Replacements in a minibinder against an alphaproteobacterial nucleotidyltransferase

Target, a nucleotidyltransferase from Alphaproteobacteria (possibly one domain of it): MILIQSHQLRWIEHNLIDNDVPFVVIGGVAVKFHSPARETEDVDLFVGADPIVIERLVAGIPDLALDPKAKAKLLDHRVGHFKVAGQHKIDVLSFAPGLDFEEAHRTAEIYELDGAAIRILNRPLLIAHKRAVGEPKDLEDVKLLEQTVASEF
Starting binder, a minibinder of 88 residues: MSTVSLERQPDREGVTLEVQHEGKDITLEAVRNDDGEISVAQFSDDEAVFQNPAFVSRQLDALEDAFEDFLATGDEADVERRIREALQ

Structure prediction before any mutation:
Amino acid sequence: MILIQSHQLRWIEHNLIDNDVPFVVIGGVAVKFHSPARETEDVDLFVGADPIVIERLVAGIPDLALDPKAKAKLLDHRVGHFKVAGQHKIDVLSFAPGLDFEEAHRTAEIYELDGAAIRILNRPLLIAHKRAVGEPKDLEDVKLLEQTVASEF
Amino acid sequence: MSTVSLERQPDREGVTLEVQHEGKDITLEAVRNDDGEISVAQFSDDEAVFQNPAFVSRQLDALEDAFEDFLATGDEADVERRIREALQ
Repeated sequence: MILIQSHQLRWIEHNLIDNDVPFVVIGGVAVKFHSPARETEDVDLFVGADPIVIERLVAGIPDLALDPKAKAKLLDHRVGHFKVAGQHKIDVLSFAPGLDFEEAHRTAEIYELDGAAIRILNRPLLIAHKRAVGEPKDLEDVKLLEQTVASEF
Repeated sequence: MSTVSLERQPDREGVTLEVQHEGKDITLEAVRNDDGEISVAQFSDDEAVFQNPAFVSRQLDALEDAFEDFLATGDEADVERRIREALQ
């Protein structure tokens, strides 16, 4: 079962881990971690909205070397969604409905990949997040997450 | 109703869009970075803008596609129109 491709992991290491930007994997990859039949290619990285973390994020992603006006707006606006390095299919989010970043990070499950410890959103919080979004596709993921637990017993 | 105004970035291949949508201020940015890849972002001080991640992603996908065409055509109005459509 492959959750994160090698080029995605190298991007995460270079831009987030090496710059001390804490993150938790959410979205389709987190669903696949808990319910392996789920197909996905995009990696969604929840980094929260701590201003110090956002500063490191902006500084650690050379590909988003925003012009001074855009950078000032990002640092003044506390939340954002970034589709970064399009070929990597990585999204970085500073806000995720229904989640508190500290709780998500503290309670995350650890996925070991090529010597990196990757935090994955735990199943209860992933269900809560998907319900808070509440779109039909997200509610289908909730059903899948609940069904996988039931079928294991 | 949405209003969309586009500004070219002065020192590189990029655009910034200021959007007013349902009383919320949204900033969008697209840039072509040094390796030729396009990166896009959306910012707001209003968390409600991000209530539906798939909707936000659709707007970013529309911007990425529109910016790629813009790099060839210089058609600012086309970018603004496509973002307006993605906001509906």

The site on the target combined three surfaces: a helix carrying K69, A70, K73 and L74, a strand running from V79 to K83, and the loop from P62 to D67. F95, P97, V133 and E135 lay at one edge. In the starting design, the binder's fourth strand paired with the target's strand through the backbones of V40, Q42 and S44. Binder F43 packed against target L74 and F82, while binder F50, V56 and L60 covered the region around target H81. Binder E18 and D61 formed salt bridges with target K73 and K83. The effects described here are what a structure prediction model leads one to expect, and real binding may differ.

1. The first mutant combined V40D + N52H + V56Y. V40 paired with target K83 through its backbone and packed against it, N52 hydrogen-bonded to target E135, and V56 packed on target H81. The mutant was predicted to diminish binding sharply, and the starting design was kept. The model could not place the mutant reliably on the target, so its new contacts cannot be read. One possible reason is that V40D put a charge where a nonpolar side chain had packed.

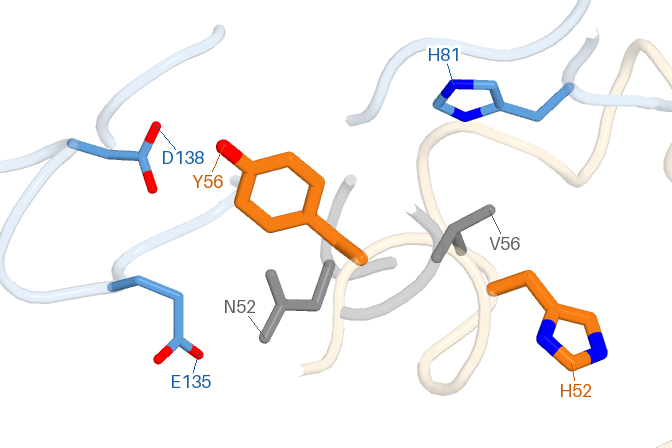
Close-up of V56Y and N52H laid onto the earlier design's pose, with the old side chains in gray, the new ones in orange and target residues H81, E135 and D138 in blue. In every panel, a dashed line is a polar contact in that particular model; only those that persist from model to model count as bonds in the text.

2. The next mutant carried E29A + Q42I. E29 packed on target L66, and Q42 paired with target H81 through its backbone. This mutant outperformed the starting design in silico, so both replacements were carried forward. I42 kept the backbone pairing and added side-chain packing on H81, while A29 made only slight contact with L66. Elsewhere, Q51 moved its packing from target P97 to F95 and lost its hydrogen bond to the backbone of A132. The gain probably owes something to the nonpolar contact isoleucine makes where glutamine made none, though the two replacements were not separated.

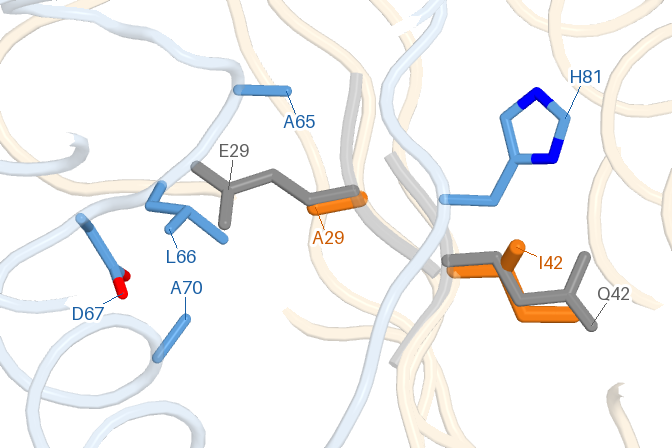
Close-up of Q42I and E29A, with target residues A65, L66, D67, A70 and H81.

3. R12L + F50Q + E64R followed. In the best design so far, R12 only grazed target L66, F50 packed on target V79, G80 and F95, and E64 formed a salt bridge with target K83. The mutant underperformed by a wide margin in silico and was set aside. L12 packed on L66 and D67, but Q50 lost contact with G80, and R64 gave up the salt bridge to pack on A85. A polar glutamine is likely a poor stand-in for an aromatic ring at position 50.

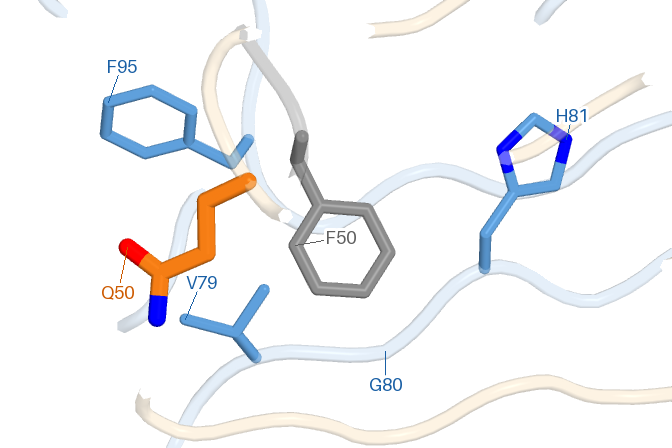
Close-up of F50Q, with target residues V79, G80, H81 and F95.

4. This mutant joined N33Y + I42H + S44Q, all on the binder's third and fourth strands. N33 lightly touched target D63 and A85, I42 paired with and packed on target H81, and S44 paired with target V79 through its backbone. Binding was predicted to fall steeply, so the best design so far stood. No dependable placement emerged from the model, leaving the new contacts unknown. Histidine is more polar than isoleucine, which may have cost nonpolar packing at position 42.

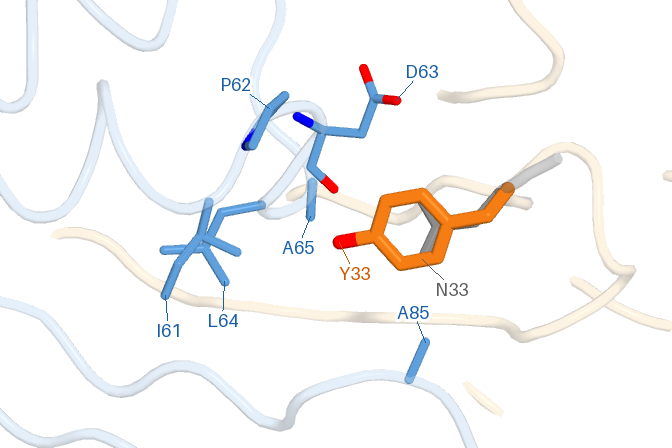
Close-up of N33Y laid onto the earlier design's pose, with target residues I61, P62, D63, L64, A65 and A85.

5. D35E + I38V + F43L came next. D35 had no lasting contact with the target, I38 brushed target A85 and G86, and F43 packed on target L66, A70, K73, L74 and R78. The mutant was predicted to boost binding and became the best design so far, with all three replacements retained. L43 held on to L66, A70 and L74 and picked up F82, while losing K73 and R78. V38 still made only light contacts, and E35 made none that lasted. In the binder's loop, Q9 now hydrogen-bonded to the backbone of target A65, and R12 to the backbones of P62 and L66. Leucine, smaller than phenylalanine but still nonpolar, may suit this patch better, although its share of the gain is unknown.

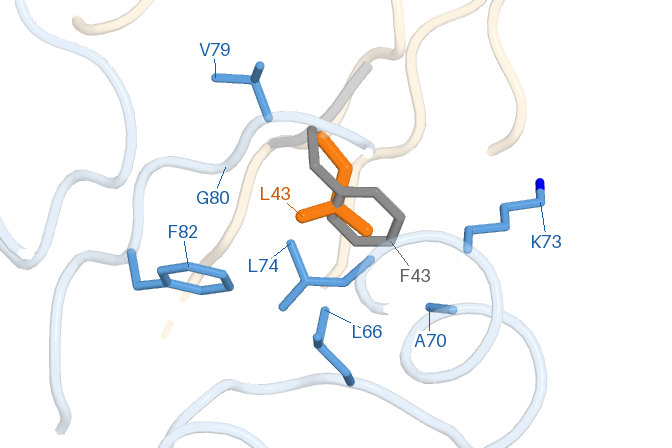
Close-up of F43L, with target residues L66, A70, K73, L74, V79, G80 and F82.

6. In this mutant the replacements were Q9D + V40T + D45E. Q9 hydrogen-bonded to the backbone of target A65 and packed on D67, V40 paired with and packed on target K83, and D45 had no lasting contact. The mutant underperformed the best design so far in silico and was dropped. D9 lost the hydrogen bond and sat near D67, T40 kept its backbone pairing but lost the packing, and E45 only skimmed H77, R78 and V79. Repulsion between the negative charges of D9 and D67 is a plausible contributor.

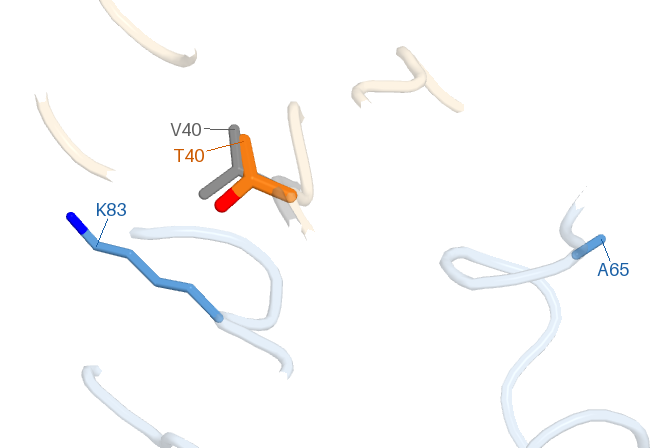
Close-up of V40T, with target residues A65 and K83.

7. R12G + A41I + D61Q were tried together. R12 hydrogen-bonded to the backbones of target P62 and L66, A41 packed on target F82, and D61 formed a salt bridge with target K83. Predicted binding dropped heavily, and the previous design was retained. The binder settled in a different pose: G12 lost its target contacts, I41 packed on D63, L64 and F82, and Q61 made only faint contact with G86 and Q87. The added bulk at position 41 may have been hard to accommodate.

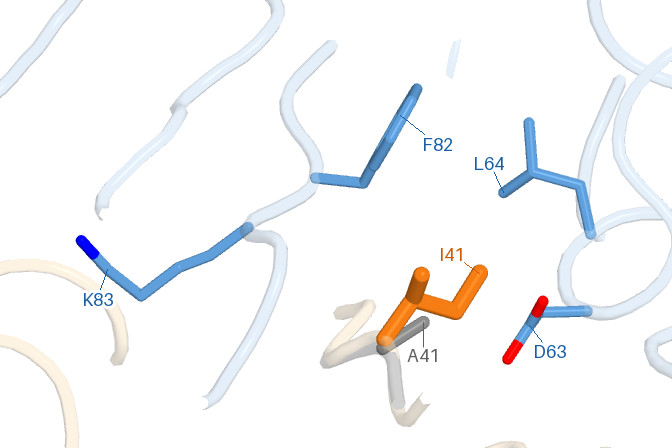
Close-up of A41I, with the old binder laid onto the new pose and target residues D63, L64, F82 and K83.

8. The mutant A29E + V38T altered two strand positions. A29 packed on target A65, and V38 lightly touched target V84, A85 and G86. It was predicted to diminish binding, so neither replacement was kept. E29 actually gained contacts, packing on L66 and A70 and hydrogen-bonding to the backbone of D67, while T38 still made only light ones. The loop hydrogen bonds from Q9 to A65 and from R12 to P62 disappeared. The negative charge of E29 near that of D67 may have offset its new contacts.

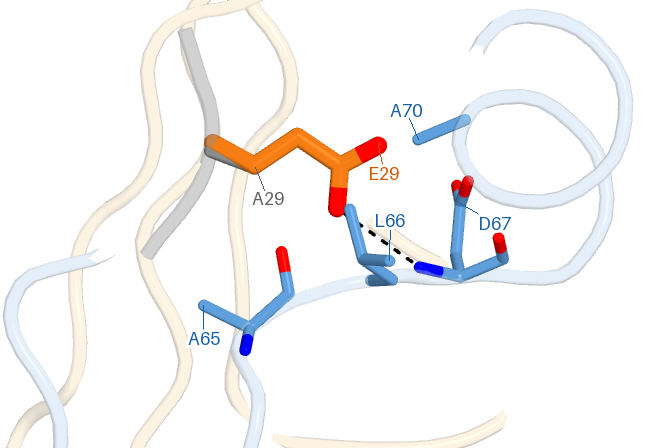
Close-up of A29E, with target residues A65, L66, D67 and A70.

9. Next came R12W + T16Q + E37F. R12 held the backbones of target P62 and L66, T16 hydrogen-bonded to target D67, and E37 packed on target A85. The mutant fell far short of the best design so far in silico, which therefore remained in place. W12 merely grazed P68, Q16 touched several residues weakly without the hydrogen bond, and F37 packed on A85 and Q87. Packing by A29 on A65 and by L43 on L66 was also lost. Tryptophan, large and mostly nonpolar, is probably a poor substitute for arginine's polar contacts.

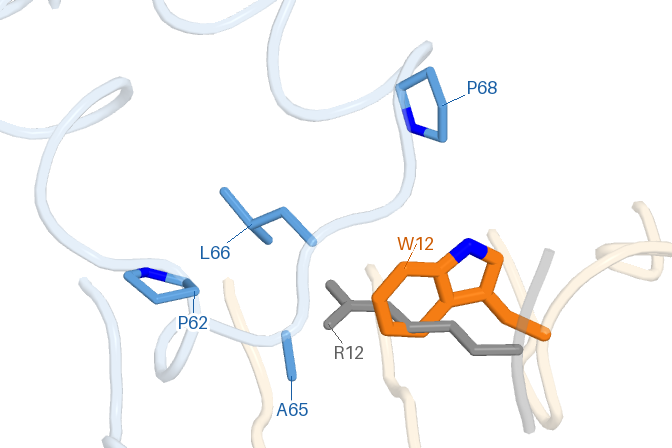
Close-up of R12W, with target residues P62, A65, L66 and P68.

10. Two tyrosines entered the binder's loop in P10Y + R12Y + D45E. P10 only skimmed target D67, R12 hydrogen-bonded to the backbones of target P62 and L66, and D45 had no lasting contact. Predicted binding declined, and the mutant was not adopted. Y12 kept the hydrogen bond to L66 but not the one to P62, Y10 had no lasting contact, and E45 weakly touched H77. Q9 also lost its hydrogen bond to A65. Tyrosine is less polar than arginine, which may explain part of the loss.

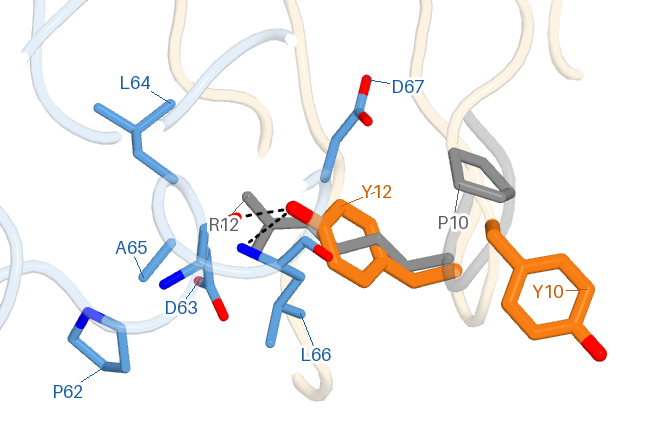
Close-up of R12Y and P10Y, with target residues P62, D63, L64, A65, L66 and D67.

11. Both replacements here introduced histidine: N33H + A41H. N33 lightly touched target D63, and A41 packed on target F82. The mutant underperformed severely in silico, leaving the best design so far unchanged. Yet H33 gained a hydrogen bond to D63 and packed on it, and H41 packed on L66 as well as F82. Q9 lost its contacts with A65 and D67, while R12 exchanged its hydrogen bond to P62 for one to A65. The larger side chain at position 41 may have disturbed the neighboring fit, but the contacts alone do not account for so large a drop.

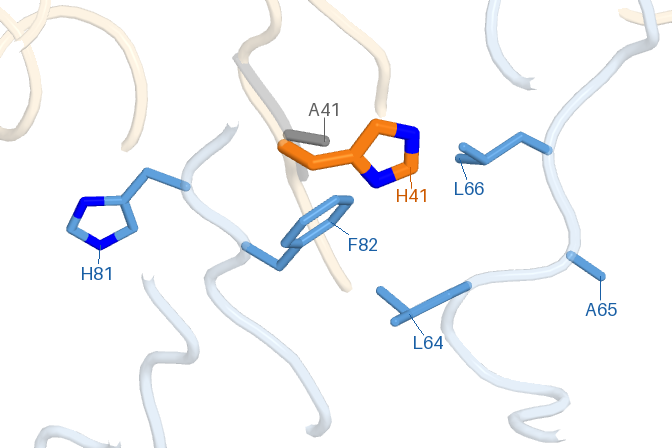
Close-up of A41H, with target residues L64, A65, L66, H81 and F82.

12. T16K + I42R + L43M changed three contact positions. T16 hydrogen-bonded to target D67, I42 paired with and packed on target H81, and L43 packed on target L66, A70, L74 and F82. The model predicted a large loss of binding, so the replacements went no further. It gave no trustworthy placement, and the fate of these contacts is unclear. Putting arginine's charge in place of isoleucine's nonpolar side chain is a likely problem.

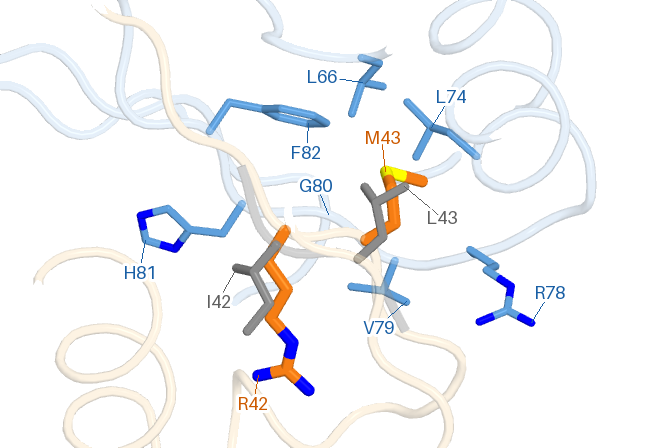
Close-up of L43M and I42R laid onto the earlier design's pose, with target residues L66, L74, R78, V79, G80, H81 and F82.

13. D25G + V56T paired a residue that had no lasting target contact, D25, with one that packed on target H81, V56. In silico the mutant was much weaker than the best design so far, and it was discarded. The pose shifted, G25 still lacked lasting contact, and T56 barely met E135. Hydrogen bonds from Q9 to A65 and from R12 to P62 were lost, despite new packing by T16, T27 and V31. Threonine's greater polarity may make it less suited than valine to packing at position 56.

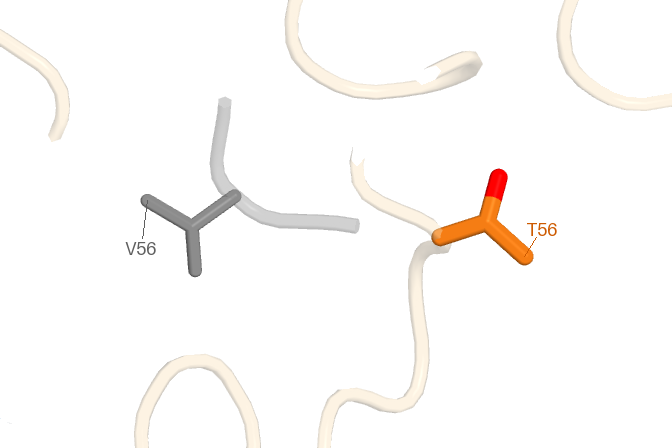
Close-up of V56T, with the old binder laid onto the new pose and no target residue close enough to be drawn.

14. The mutant A30R + Q51T came next. A30 made slight contact with target A65, and Q51 packed on target F95. Binding was predicted to weaken greatly, and the earlier design was kept. The modelled placement was too uncertain to show what R30 and T51 touched. Arginine's size and charge could be awkward where a small alanine had been, but the result cannot be assigned to either replacement.

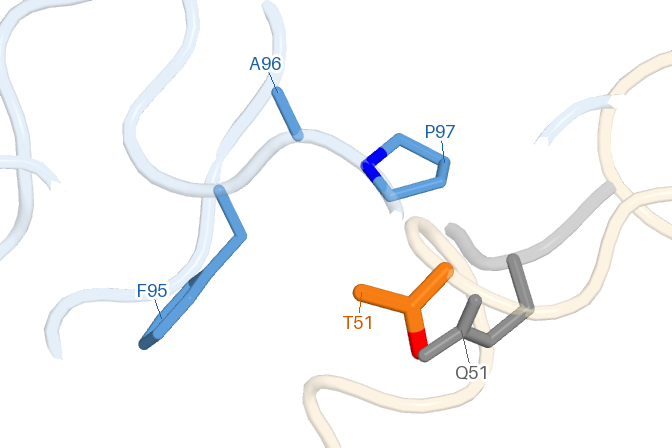
Close-up of Q51T, with target residues F95, A96 and P97.

15. Q9N + D45Q + A54R changed three separate parts of the binder. Q9 hydrogen-bonded to the backbone of target A65 and packed on D67, D45 had no lasting contact, and A54 just touched target E135. The mutant was predicted to bind less well and was rejected. N9 kept the packing on D67 but lost the hydrogen bond, Q45 packed on H77, and R54 added little at E135. R12 lost its hydrogen bond to L66, although E18 gained a salt bridge with K69. Asparagine's shorter side chain may not serve as well as glutamine at position 9.

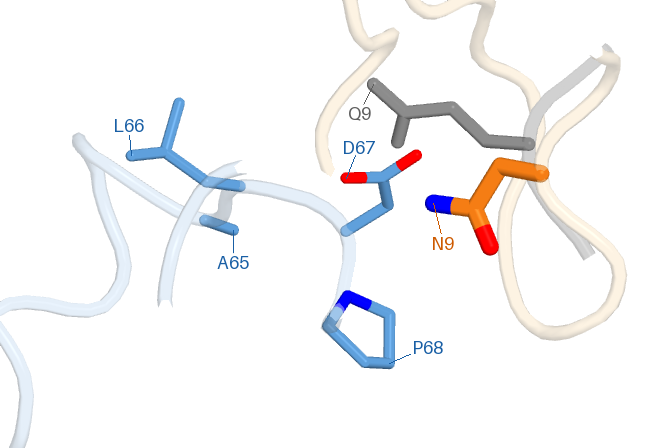
Close-up of Q9N, with target residues A65, L66, D67 and P68.

16. E37D + V40A + E64Y formed the following mutant. E37 packed on target A85, V40 paired with and packed on target K83, and E64 formed a salt bridge with the same lysine. The mutant trailed the best design so far in silico and was not carried forward. D37 gained packing and a hydrogen bond at Q87, and N33 gained a hydrogen bond to D63. However, A40 kept only its backbone pairing, and Y64 packed on G86 without the salt bridge. Losing the negative charge opposite K83 probably outweighed some of the gains.

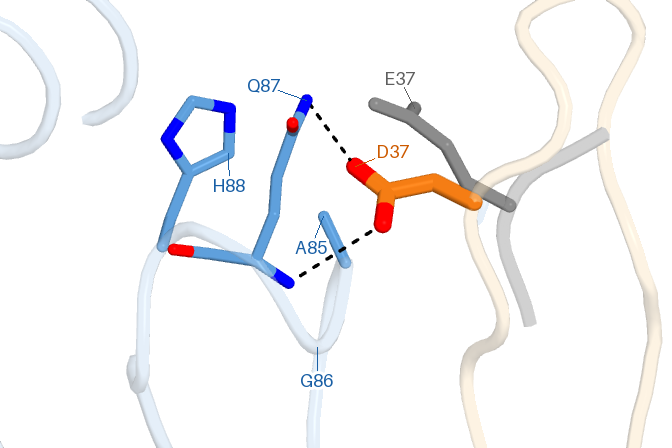
Close-up of E37D, with target residues A85, G86, Q87 and H88.

17. R12N + P53K + L60R were introduced together. R12 hydrogen-bonded to the backbones of target P62 and L66, P53 packed on target P97 and V133, and L60 packed on target H81. The mutant was predicted to diminish binding markedly, and the best design so far stayed in place. N12 hydrogen-bonded to the backbone of A65 instead. K53 formed a salt bridge with D138 but also sat near K130, and R60 packed on K83 and formed a salt bridge with D91. T16 and T27 lost their hydrogen bonds to D67 and K73. Charged side chains may be poor replacements for nonpolar ones at positions 53 and 60, even with new salt bridges.

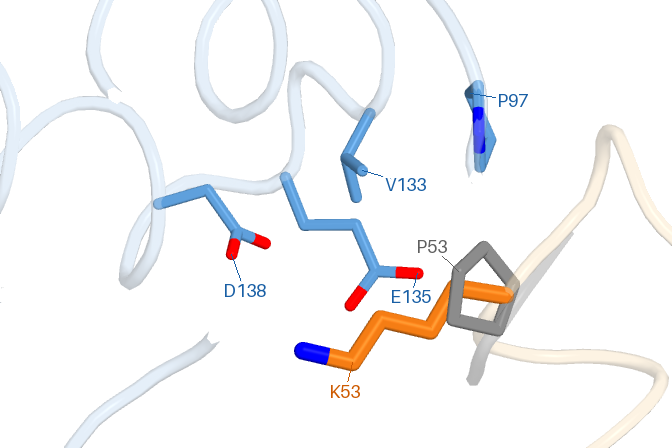
Close-up of P53K, with target residues P97, V133, E135 and D138.

The overall best was the mutant from trial 5, which carried E29A + D35E + I38V + Q42I + F43L relative to the start and was predicted to bind far better than it.

Final binder: MSTVSLERQPDREGVTLEVQHEGKDITLAAVRNDEGEVSVAILSDDEAVFQNPAFVSRQLDALEDAFEDFLATGDEADVERRIREALQ

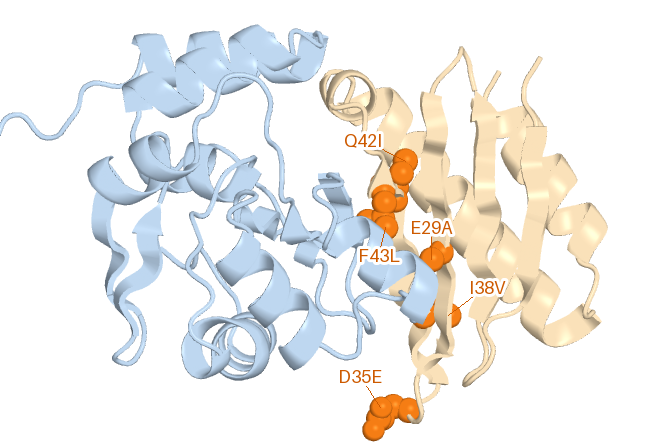
The whole final complex, with the target in pale blue, the binder in pale orange and the side chains that differ from the start as orange spheres.

The predictions favor a binder whose fourth strand pairs with the target's strand from V79 to K83. Along that strand, they favor valine at 40, a small alanine at 41, isoleucine at 42 and leucine at 43. Polar or charged replacements at 42 and larger ones at 41 appeared only in mutants that fared much worse. Nonpolar side chains also look preferable at 50, 56 and 60, around target H81.

The target's loop from P62 to D67 seems to want polar side chains that can hydrogen-bond to its backbone: glutamine at 9 and arginine at 12. Every replacement tried at either position came in a weaker mutant. Near D67, added negative charge is best avoided, and a small, uncharged residue at 29 is favored. Target lysines K69, K73 and K83 suit acidic partners, as with E7, E18, D61 and E64 in the final design.

These lessons remain tentative, because every mutant combined at least two replacements and none was tested alone. New contacts were also an unreliable guide: several mutants gained hydrogen bonds or salt bridges and were still predicted to bind less well.